Substitutions in a nanobody directed at a regulator of ribonuclease activity B domain

The nanobody covers a patch made up of the exposed face of several strands, the side of a neighbouring helix and the adjoining loops, where aromatic and aliphatic side chains lie among charged ones. This surface belongs to the target, a regulator of ribonuclease activity B domain-containing protein from Acidobacteriota. All structures described here, and all gains, losses and ties in binding, are computational estimates rather than measurements.

Target sequence: MAEKKTLEDIISGHEARNASLRRVFLEKKVDLTEPRKIECHFWTWSPKDAAQLAESLKGRGFEILTQHPAAAAGDPARWNLEAAVRQSIELTMRPEFTDELVRLADSHGGLYDGWGTSV

Starting nanobody sequence: QVQLQESGGGLVQAGGSLRLSCTASGRTSSIKRMGWFRQAPGKEREFVATVVWILGLTDYADSVKGRFTISRDNAKNTVYLQMNSLKPEDTAVYYCAASRALTGRTGEFADYWGQGTQVTVSS

A model of the two together, with the target as the first chain:
């Protein structure tokens, strides 16, 4: 199911959304190179997987911000995990960063959903 | 926490228009995106439209492009979905959703969900 929707398809989706945001950032003259707090968002379908993914993220220098259930009515149980790292928007949008987080989340039965920052 | 309240649903004839509203309350400063999803009976919920709250960047499902327009009123913490040229296949419960991420798979996940508002398009 999610693993048969290939990781390449998932990565491509992130790349497209990053490209759209890059245009807007440039239009609004947002500094893409200064380090800032980047909040990365993940989903898993069990609290155990969320905890294990959180530990892997800590090992890569992330700070865990939140970890809680967050499913819409009628949806399967799922867990939101939010982790922060200090780095530039430019690094965050690089294919290598996206690839690493997509694969890391997938290895824990989860999904890297995207990122945010205050601008 | 954030609470989302939808309004504006109803019954309309094919070709007609409706405008949905969704107002966010609570700790709304963390919201980066808001959007709309819909679910017809017996089908999976699907993405309709999203807007990045501060930056104004919008995105739409292919099935609604050119017919639906999402907009926002940041002062009122409200997003709108203007639905024109409605078709019977647009019949669904429409859910407002909000996310703390600037990016993400807009069709599957959000941090906060509304209760839904029914839109029924008759032929």
């Amino acid at each position: 199911m999610a693993e048969k929707k290939t990781l390449e398809d998932i990565i491509s989706g992130h790349e497209a959304r990053n490209a759209s945001l890059r245009r807007v950032f440039l239009e609004k003259k947002v500094d893409l190179t200064e380090p800032r707090k980047i909040e990365c968002h993940f989903w898993t379908w069990s609290p155990k997987d969320a905890a294990q993914l959180a530990e892997s993220l800590k090992g890569r220098g992330f700070e865990i911000l939140t970890q809680h259930p967050a499913a819409a009515a009628g949806d399967p149980a799922r867990w939101n995990l939010e982790a922060a790292v200090r780095q530039s928007i430019e690094l965050t949008m690089r294919p290598e960063f996206t690839d690493e987080l997509v694969r890391l989340a997938d290895s824990h039965g989860g999904l890297y959903d995207g990122w945010g920052t205050s601008v | 926490q954030v609470q989302l309240q939808e309004s504006g649903g109803g019954l309309v004839q094919a070709g007609g228009s409706l405008r949905l509203s969704c107002t966010a309350s609570g700790r709304t400063s963390s919201i980066k995106r808001m959007g709309w999803f819909r679910q017809a009976p017996g089908k999976e919920r699907e993405f309709v439209a999203t807007v990045v709250w501060i930056l104004g960047l919008t995105d739409y499902a292919d099935s609604v492009k050119g017919r639906f327009t999402i907009s926002r009123d940041n002062a009122k913490n409200t997003v709108y979905l203007q639905m024109n040229s409605l078709k019977p296949e647009d019949t669904a419960v429409y859910y407002c959703a909000a996310s703390r991420a600037l990016t993400g798979r807009t069709g599957e996940f959000a941090d906060y969900w509304g209760q839904g508002t029914q839109v029924t398009v008759s032929s």

Numbering is sequential along each chain and follows no antibody scheme. At the start, the binder's CDR3 lies across the strands, while its CDR2 residues L55 and L57 rest against the helix. Every substitution is in the binder. Each design is built on and compared with the baseline, the best design so far, and substitutions carry forward only where stated.

(1) V52F enlarges a CDR2 valine that has no steady contact with the target. The predicted effect on this binder is lower affinity. The variant cannot be placed on the target with confidence, so contacts do not explain the loss.

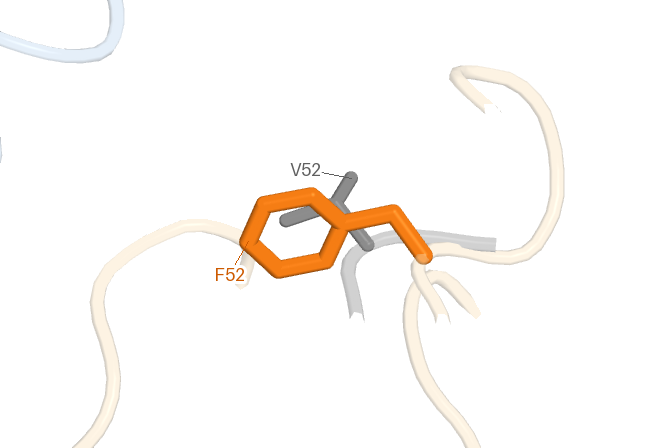
V52F is shown with the old side chain in gray and the new one in orange; target residues, blue in the close-ups, are too distant to appear here. Throughout, dashed lines are the polar contacts of just the one model drawn; the text follows the consensus of the predictions, so the two can differ.

(2) F109G removes a CDR3 ring that sits against target W43, W45, R78, L111 and D113. With this substitution, binding is expected to decrease relative to the baseline. No reliable bound arrangement emerges. Glycine probably leaves this partly aromatic patch uncovered, and it may also loosen the loop.

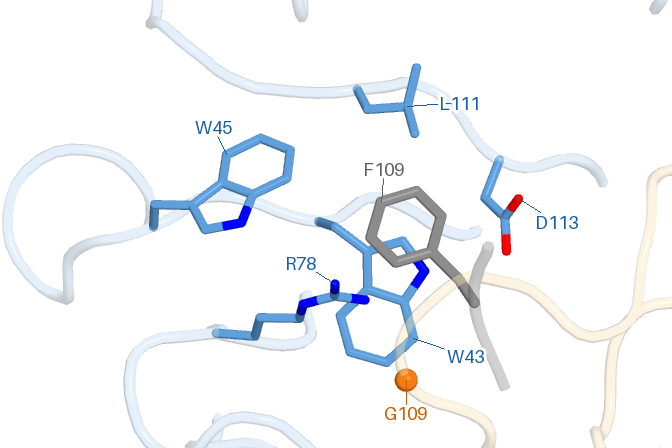
F109G is shown with target W43, W45, R78, L111 and D113.

(3) L102N/R105Y alters two CDR3 residues. L102 lies against target L21, W115 and G116 and shares a backbone hydrogen bond with W115. R105 bonds through its backbone to target D113 and sits near the like charge of target K5. When the pair is tried, modelled binding drops. The new contacts are uncertain. A polar amide may suit the leucine's nonpolar site poorly, but its effect cannot be separated from that of the tyrosine.

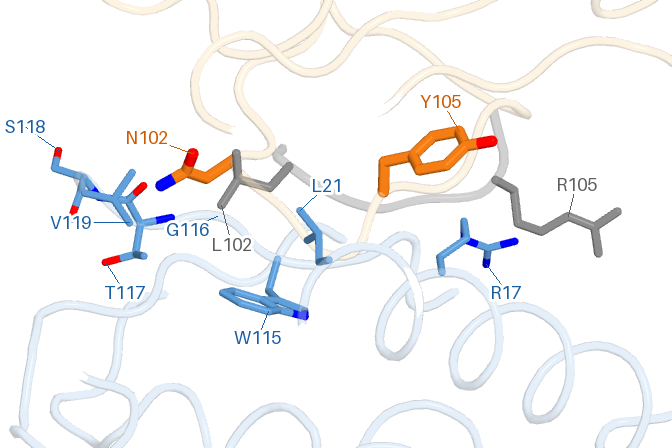
L102N/R105Y is laid onto the baseline pose, near target R17, L21, W115 and G116.

(4) K32N/S99T replaces a CDR1 lysine that leans on target T117 and a CDR3 serine with no persistent target contact. The variant is predicted to lose a great deal of affinity. Its position on the target is unresolved. Asparagine may fall short of target T117, or the branched threonine may disturb the base of CDR3; neither is tested alone.

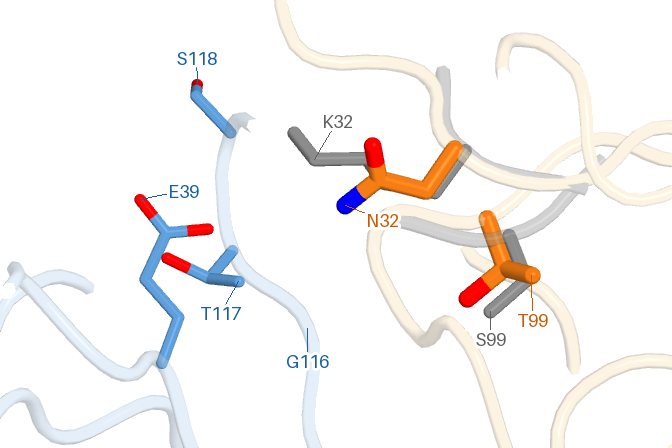
K32N/S99T is shown with target E39, G116, T117 and S118.

(5) A101M/F109N changes the alanine that touches target H41 and the phenylalanine on the patch around target W43 and W45. Together, the substitutions lower the computed affinity. No dependable contacts can be assigned. Loss of the ring would be consistent with design 2, although the longer methionine could also crowd target H41.

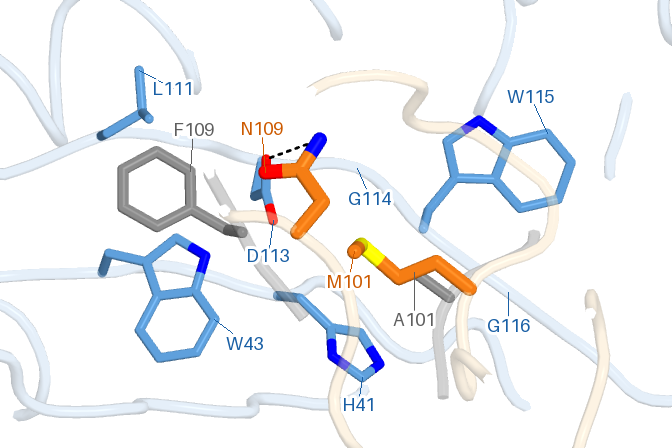
A101M/F109N is shown with target residues including H41, W43, L111 and D113.

(6) F109W puts a larger aromatic group in place of the ring that meets target W43, W45, R78, L111 and D113. Binding is expected to fall below that of the baseline. The complex is not confidently modelled. Since glycine, asparagine and tryptophan all appear in designs predicted to be weaker, this site in the starting binder seems to favor the size and shape of phenylalanine.

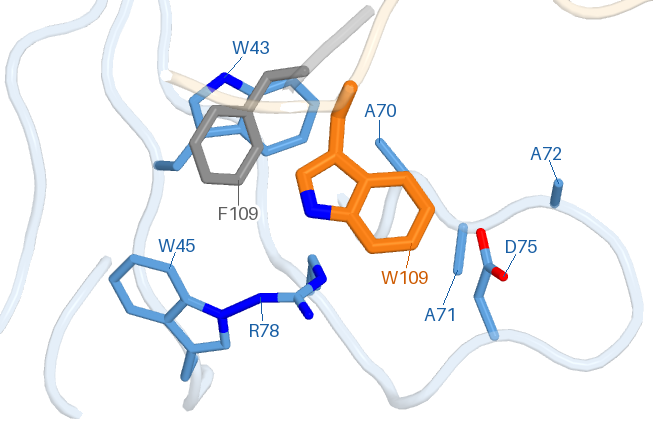
F109W is shown with target residues including W43, W45, D75 and R78.

(7) R100Q neutralizes an arginine that forms a salt bridge with target E82 and bonds through its backbone to target H41. On trying it, predicted binding drops. The glutamine's partners cannot be established, but a shorter, uncharged side chain cannot keep the salt bridge, which is a plausible cause.

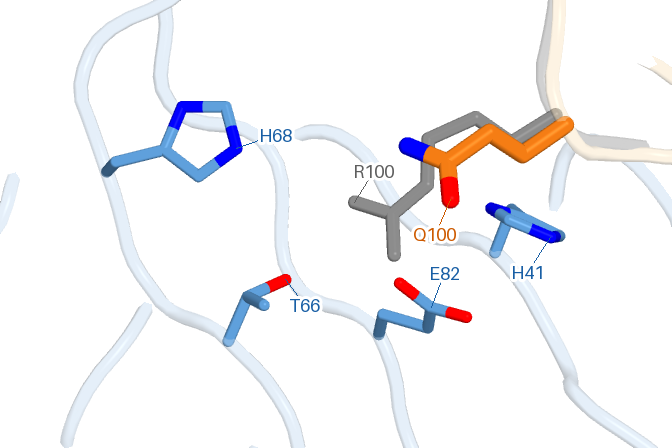
R100Q is shown with target H41, T66, H68 and E82.

(8) G104T adds a branched side chain where glycine only grazes target R17, D113 and G114. The variant loses much of its predicted affinity and has no well-defined placement. Glycine fits tight spaces and adopts backbone angles that are difficult for threonine, so it may matter to the loop despite making little contact.

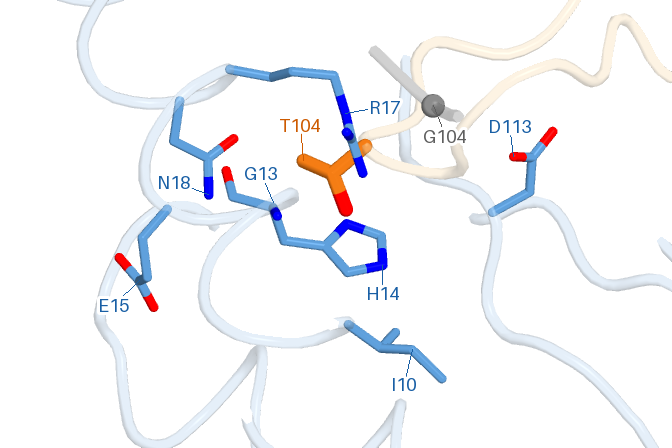
G104T is laid onto the baseline pose, near target H14, R17, N18 and D113.

(9) T103S/D111E makes two conservative changes in CDR3. T103 rests on target W115 and hydrogen-bonds to its backbone, while binder D111 hydrogen-bonds to target N80. The computed effect is higher affinity. S103 keeps the threonine's interactions, adds a hydrogen bond to target W115 and bonds through its backbone to target R17. E111 retains the bond to target N80 and also reaches target W43. A closer fit of serine, the longer reach of glutamate, or both may account for the gain. Both substitutions enter the baseline.

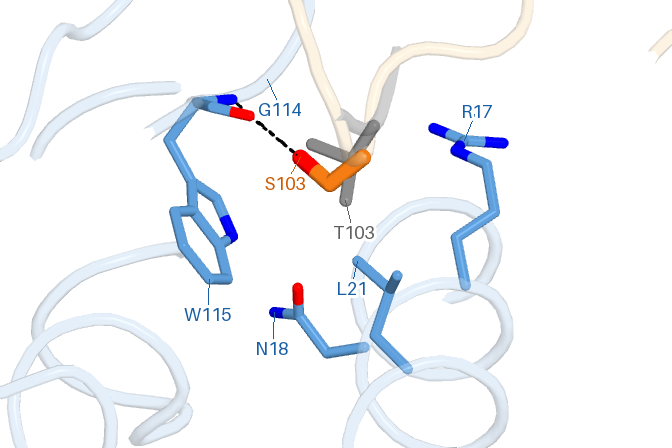
T103S is shown with target R17, N18, L21, G114 and W115.

(10) R105G/A110S replaces an arginine that now lies against target R17 and an alanine that brushes target W43, A70 and R78. Binding is expected to stay about level with the baseline. G105 makes a backbone hydrogen bond with target D113, S110 remains peripheral, and binder L102 exchanges contact with target G116 for F25. The arginine side chain appears dispensable, although opposing effects could cancel. The baseline is unchanged.

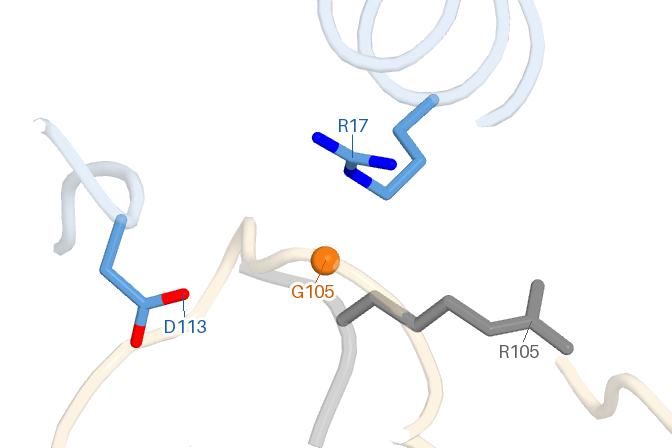
R105G is shown with target R17 and D113.

(11) S103D/E108Q changes the serine bonded to target R17 and W115, along with a glutamate whose backbone bonds to target R78. With the pair in place, modelled binding drops. D103 gains a salt bridge with target R17 and a hydrogen bond to target H14, but loses the serine's side-chain bonds to target W115. Q108 has no lasting contact. The hydroxyl, which can donate a hydrogen bond as aspartate ordinarily cannot, may be worth more than the new charge pair, though E108Q may share the cost.

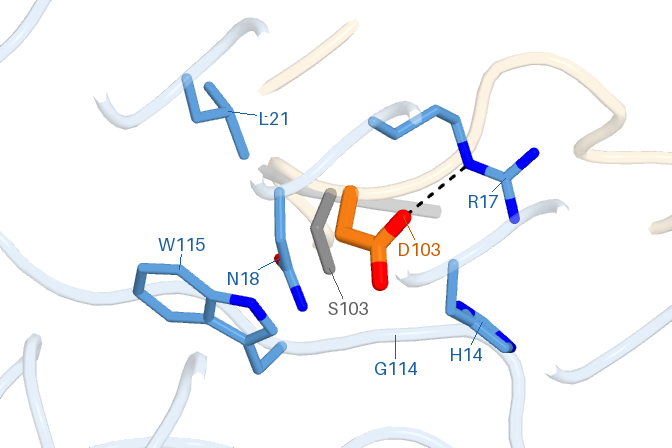
S103D is shown with target residues including H14, R17, G114 and W115.

(12) V52F returns on the current baseline, where the valine still makes no regular target contact. The variant is predicted to lose affinity. F52 finds no steady partner either, and binder L57 loses contact with target S20. Together with design 1, this suggests that extra bulk here acts indirectly, perhaps by displacing CDR2.

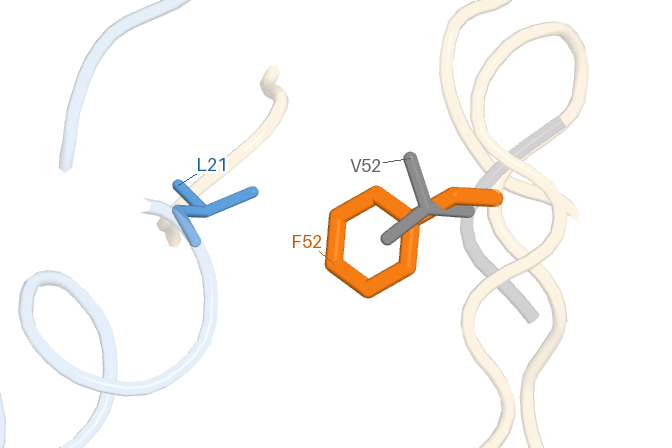
V52F is shown with target L21.

(13) E108R reverses the charge of the residue whose backbone bonds to target R78. The substitution leaves predicted affinity about the same. R108 only skims target R78. Binder R45 is no longer close to that like charge, while binder E111 comes near the like charge of target E82. The side chain at binder position 108 seems to contribute little in this setting, and the baseline keeps glutamate.

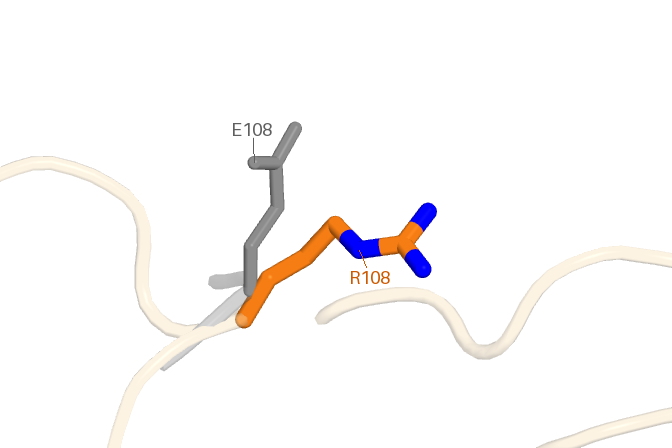
E108R is shown with no target residue near enough to be drawn.

(14) R100P/A101P replaces the arginine that now engages target N80 and E82 and the alanine against target H41. Binding is expected to decrease sharply relative to the baseline. No trustworthy bound structure results. Consecutive prolines restrict the backbone and remove its amide hydrogens, so the loop is probably distorted as well as deprived of its salt bridge.

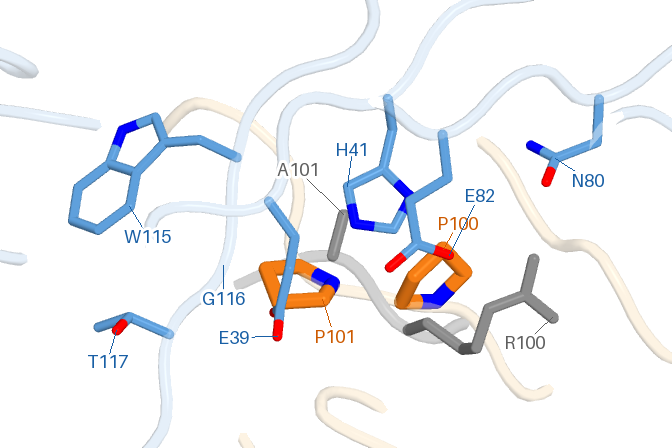
R100P/A101P is laid onto the baseline pose, near target H41, N80, E82 and W115.

(15) A101N/R105S puts neutral polar residues in place of the alanine on target H41 and the arginine on target R17. When these are tried, modelled binding rises. N101 lies against target H41 and G114 and hydrogen-bonds to the backbone of target D113 and W115, as well as to the D113 side chain. S105 bonds to target D113 through both backbone and hydroxyl. Binder L102 gains contact with target L21 and F25 and loses G116, while binder E111 approaches target E82. The richer hydrogen bonding along the strand probably explains the gain, though neither substitution is isolated. Both join the baseline.

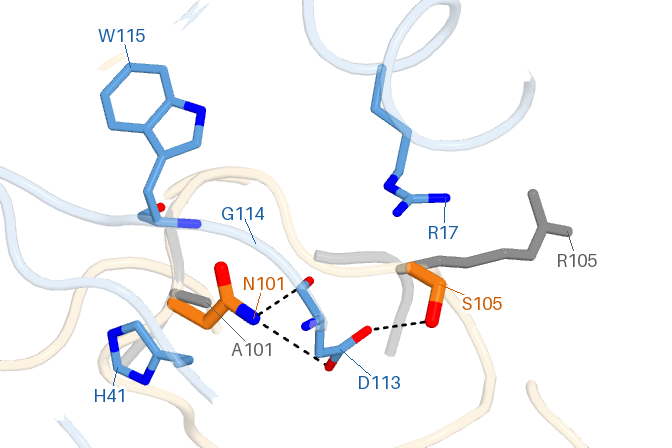
A101N/R105S is shown with target R17, H41, D113, G114 and W115.

(16) G104P places a rigid ring at the glycine that lightly touches target R17 and D113. The variant loses predicted affinity. The P104 backbone bonds to target R17, but binder S103 loses its backbone pairing with target W115, and binder L102 leaves target L21 and F25 for G116. As in design 8, the loop seems to need glycine, probably to seat the neighbouring residues.

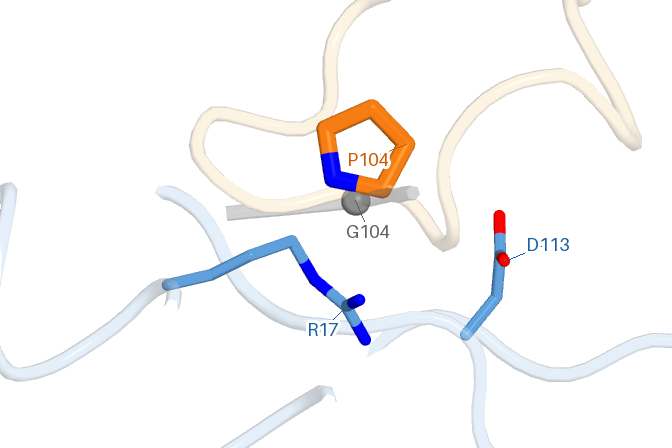
G104P is shown with target R17 and D113.

(17) N101T/G104D changes the asparagine bonded to target D113 and W115 and the same glycine beside target R17 and D113. The computed effect is a large fall in affinity. T101 touches target H41, G114 and W115 without the asparagine's hydrogen bonds. D104 bonds through its backbone to target R17 but brings a negative charge close to target D113. Binder R100, S103 and S105 lose their backbone bonds to target H41, R17 and D113, respectively. Repulsion, loss of glycine's flexibility and loss of the amide may all help to unsettle the loop.

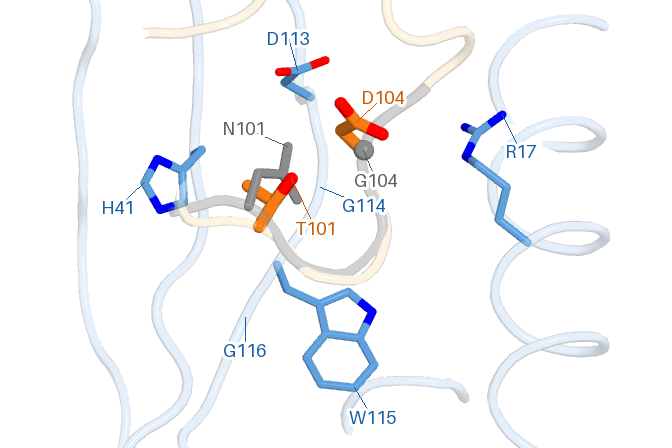
N101T/G104D is shown with target residues including R17, H41, D113 and W115.

(18) E111Y replaces a glutamate that, in this baseline, sits near the like charge of target E82. With this substitution, binding is expected to increase relative to the baseline. Y111 hydrogen-bonds to target H41 and lies against target H41, W43 and N80. Binder E108 gains contact with target W43 and a salt bridge with target R78, and binder L102 trades target F25 for G116. Binder K32 leaves target T117, and binder N101 loses its bond to the side chain of target D113. Tyrosine probably helps by relieving repulsion while covering more of the strand surface. The substitution is kept.

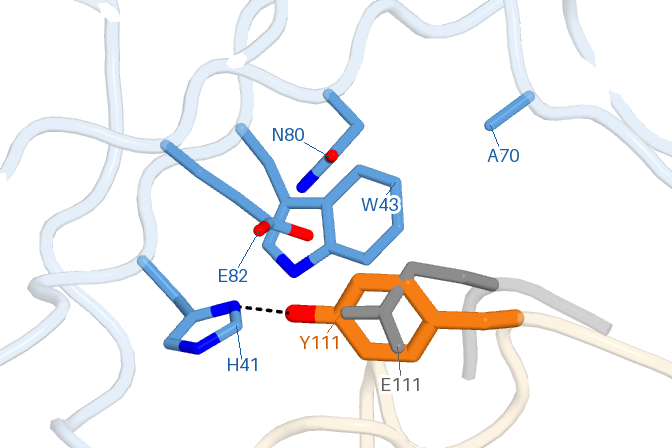
E111Y is shown with target H41, W43, A70, N80 and E82.

The best design overall is design 18, which carries A101N/T103S/R105S/D111Y relative to the start. It is predicted to bind far better than the starting nanobody, with moderate confidence in the modelled interface.

Final nanobody sequence: QVQLQESGGGLVQAGGSLRLSCTASGRTSSIKRMGWFRQAPGKEREFVATVVWILGLTDYADSVKGRFTISRDNAKNTVYLQMNSLKPEDTAVYYCAASRNLSGSTGEFAYYWGQGTQVTVSS

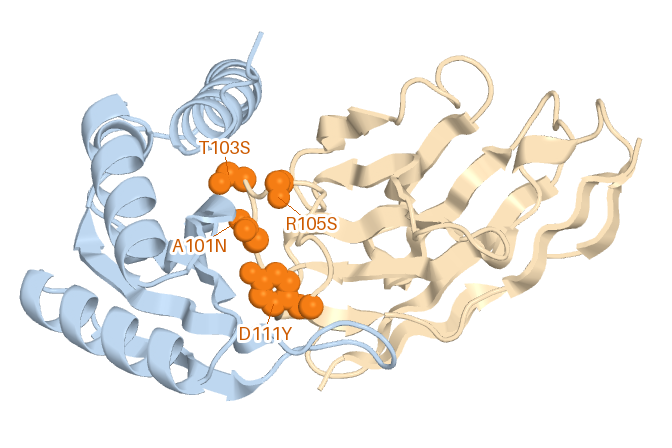
The whole final complex is shown with the target in pale blue, the binder in pale orange and the side chains that differ from the start as orange spheres.

For this target, the predictions favor a CDR3 that hydrogen-bonds along the strand from target D113 to G116. In the binder, this means an amide at 101, a nonpolar leucine at 102 facing target L21 and W115, small hydroxyl side chains at 103 and 105, and glycine at 104. Apart from the glycine, these preferences rest on paired substitutions. Single substitutions support a positive arginine at binder position 100, opposite target E82, and a neutral, aromatic tyrosine at binder position 111, over target H41 and W43. Phenylalanine is favored at 109 in the starting binder, although it is not among the final contacts. Around this core, binder L55 and L57 cover the helix, and framework R45 and W113 meet target D75 and A72, respectively; none of these is varied.

The predictions disfavor a bulky ring at binder position 52, replacement of the glycine at 104 and loss of the arginine at 100. Less directly, they argue against prolines at 100 and 101, and against acidic side chains at 103 or close to target D113 and E82. They favor preserving the loop's shape and its hydrogen bonds to the strand over adding a new contact at their expense.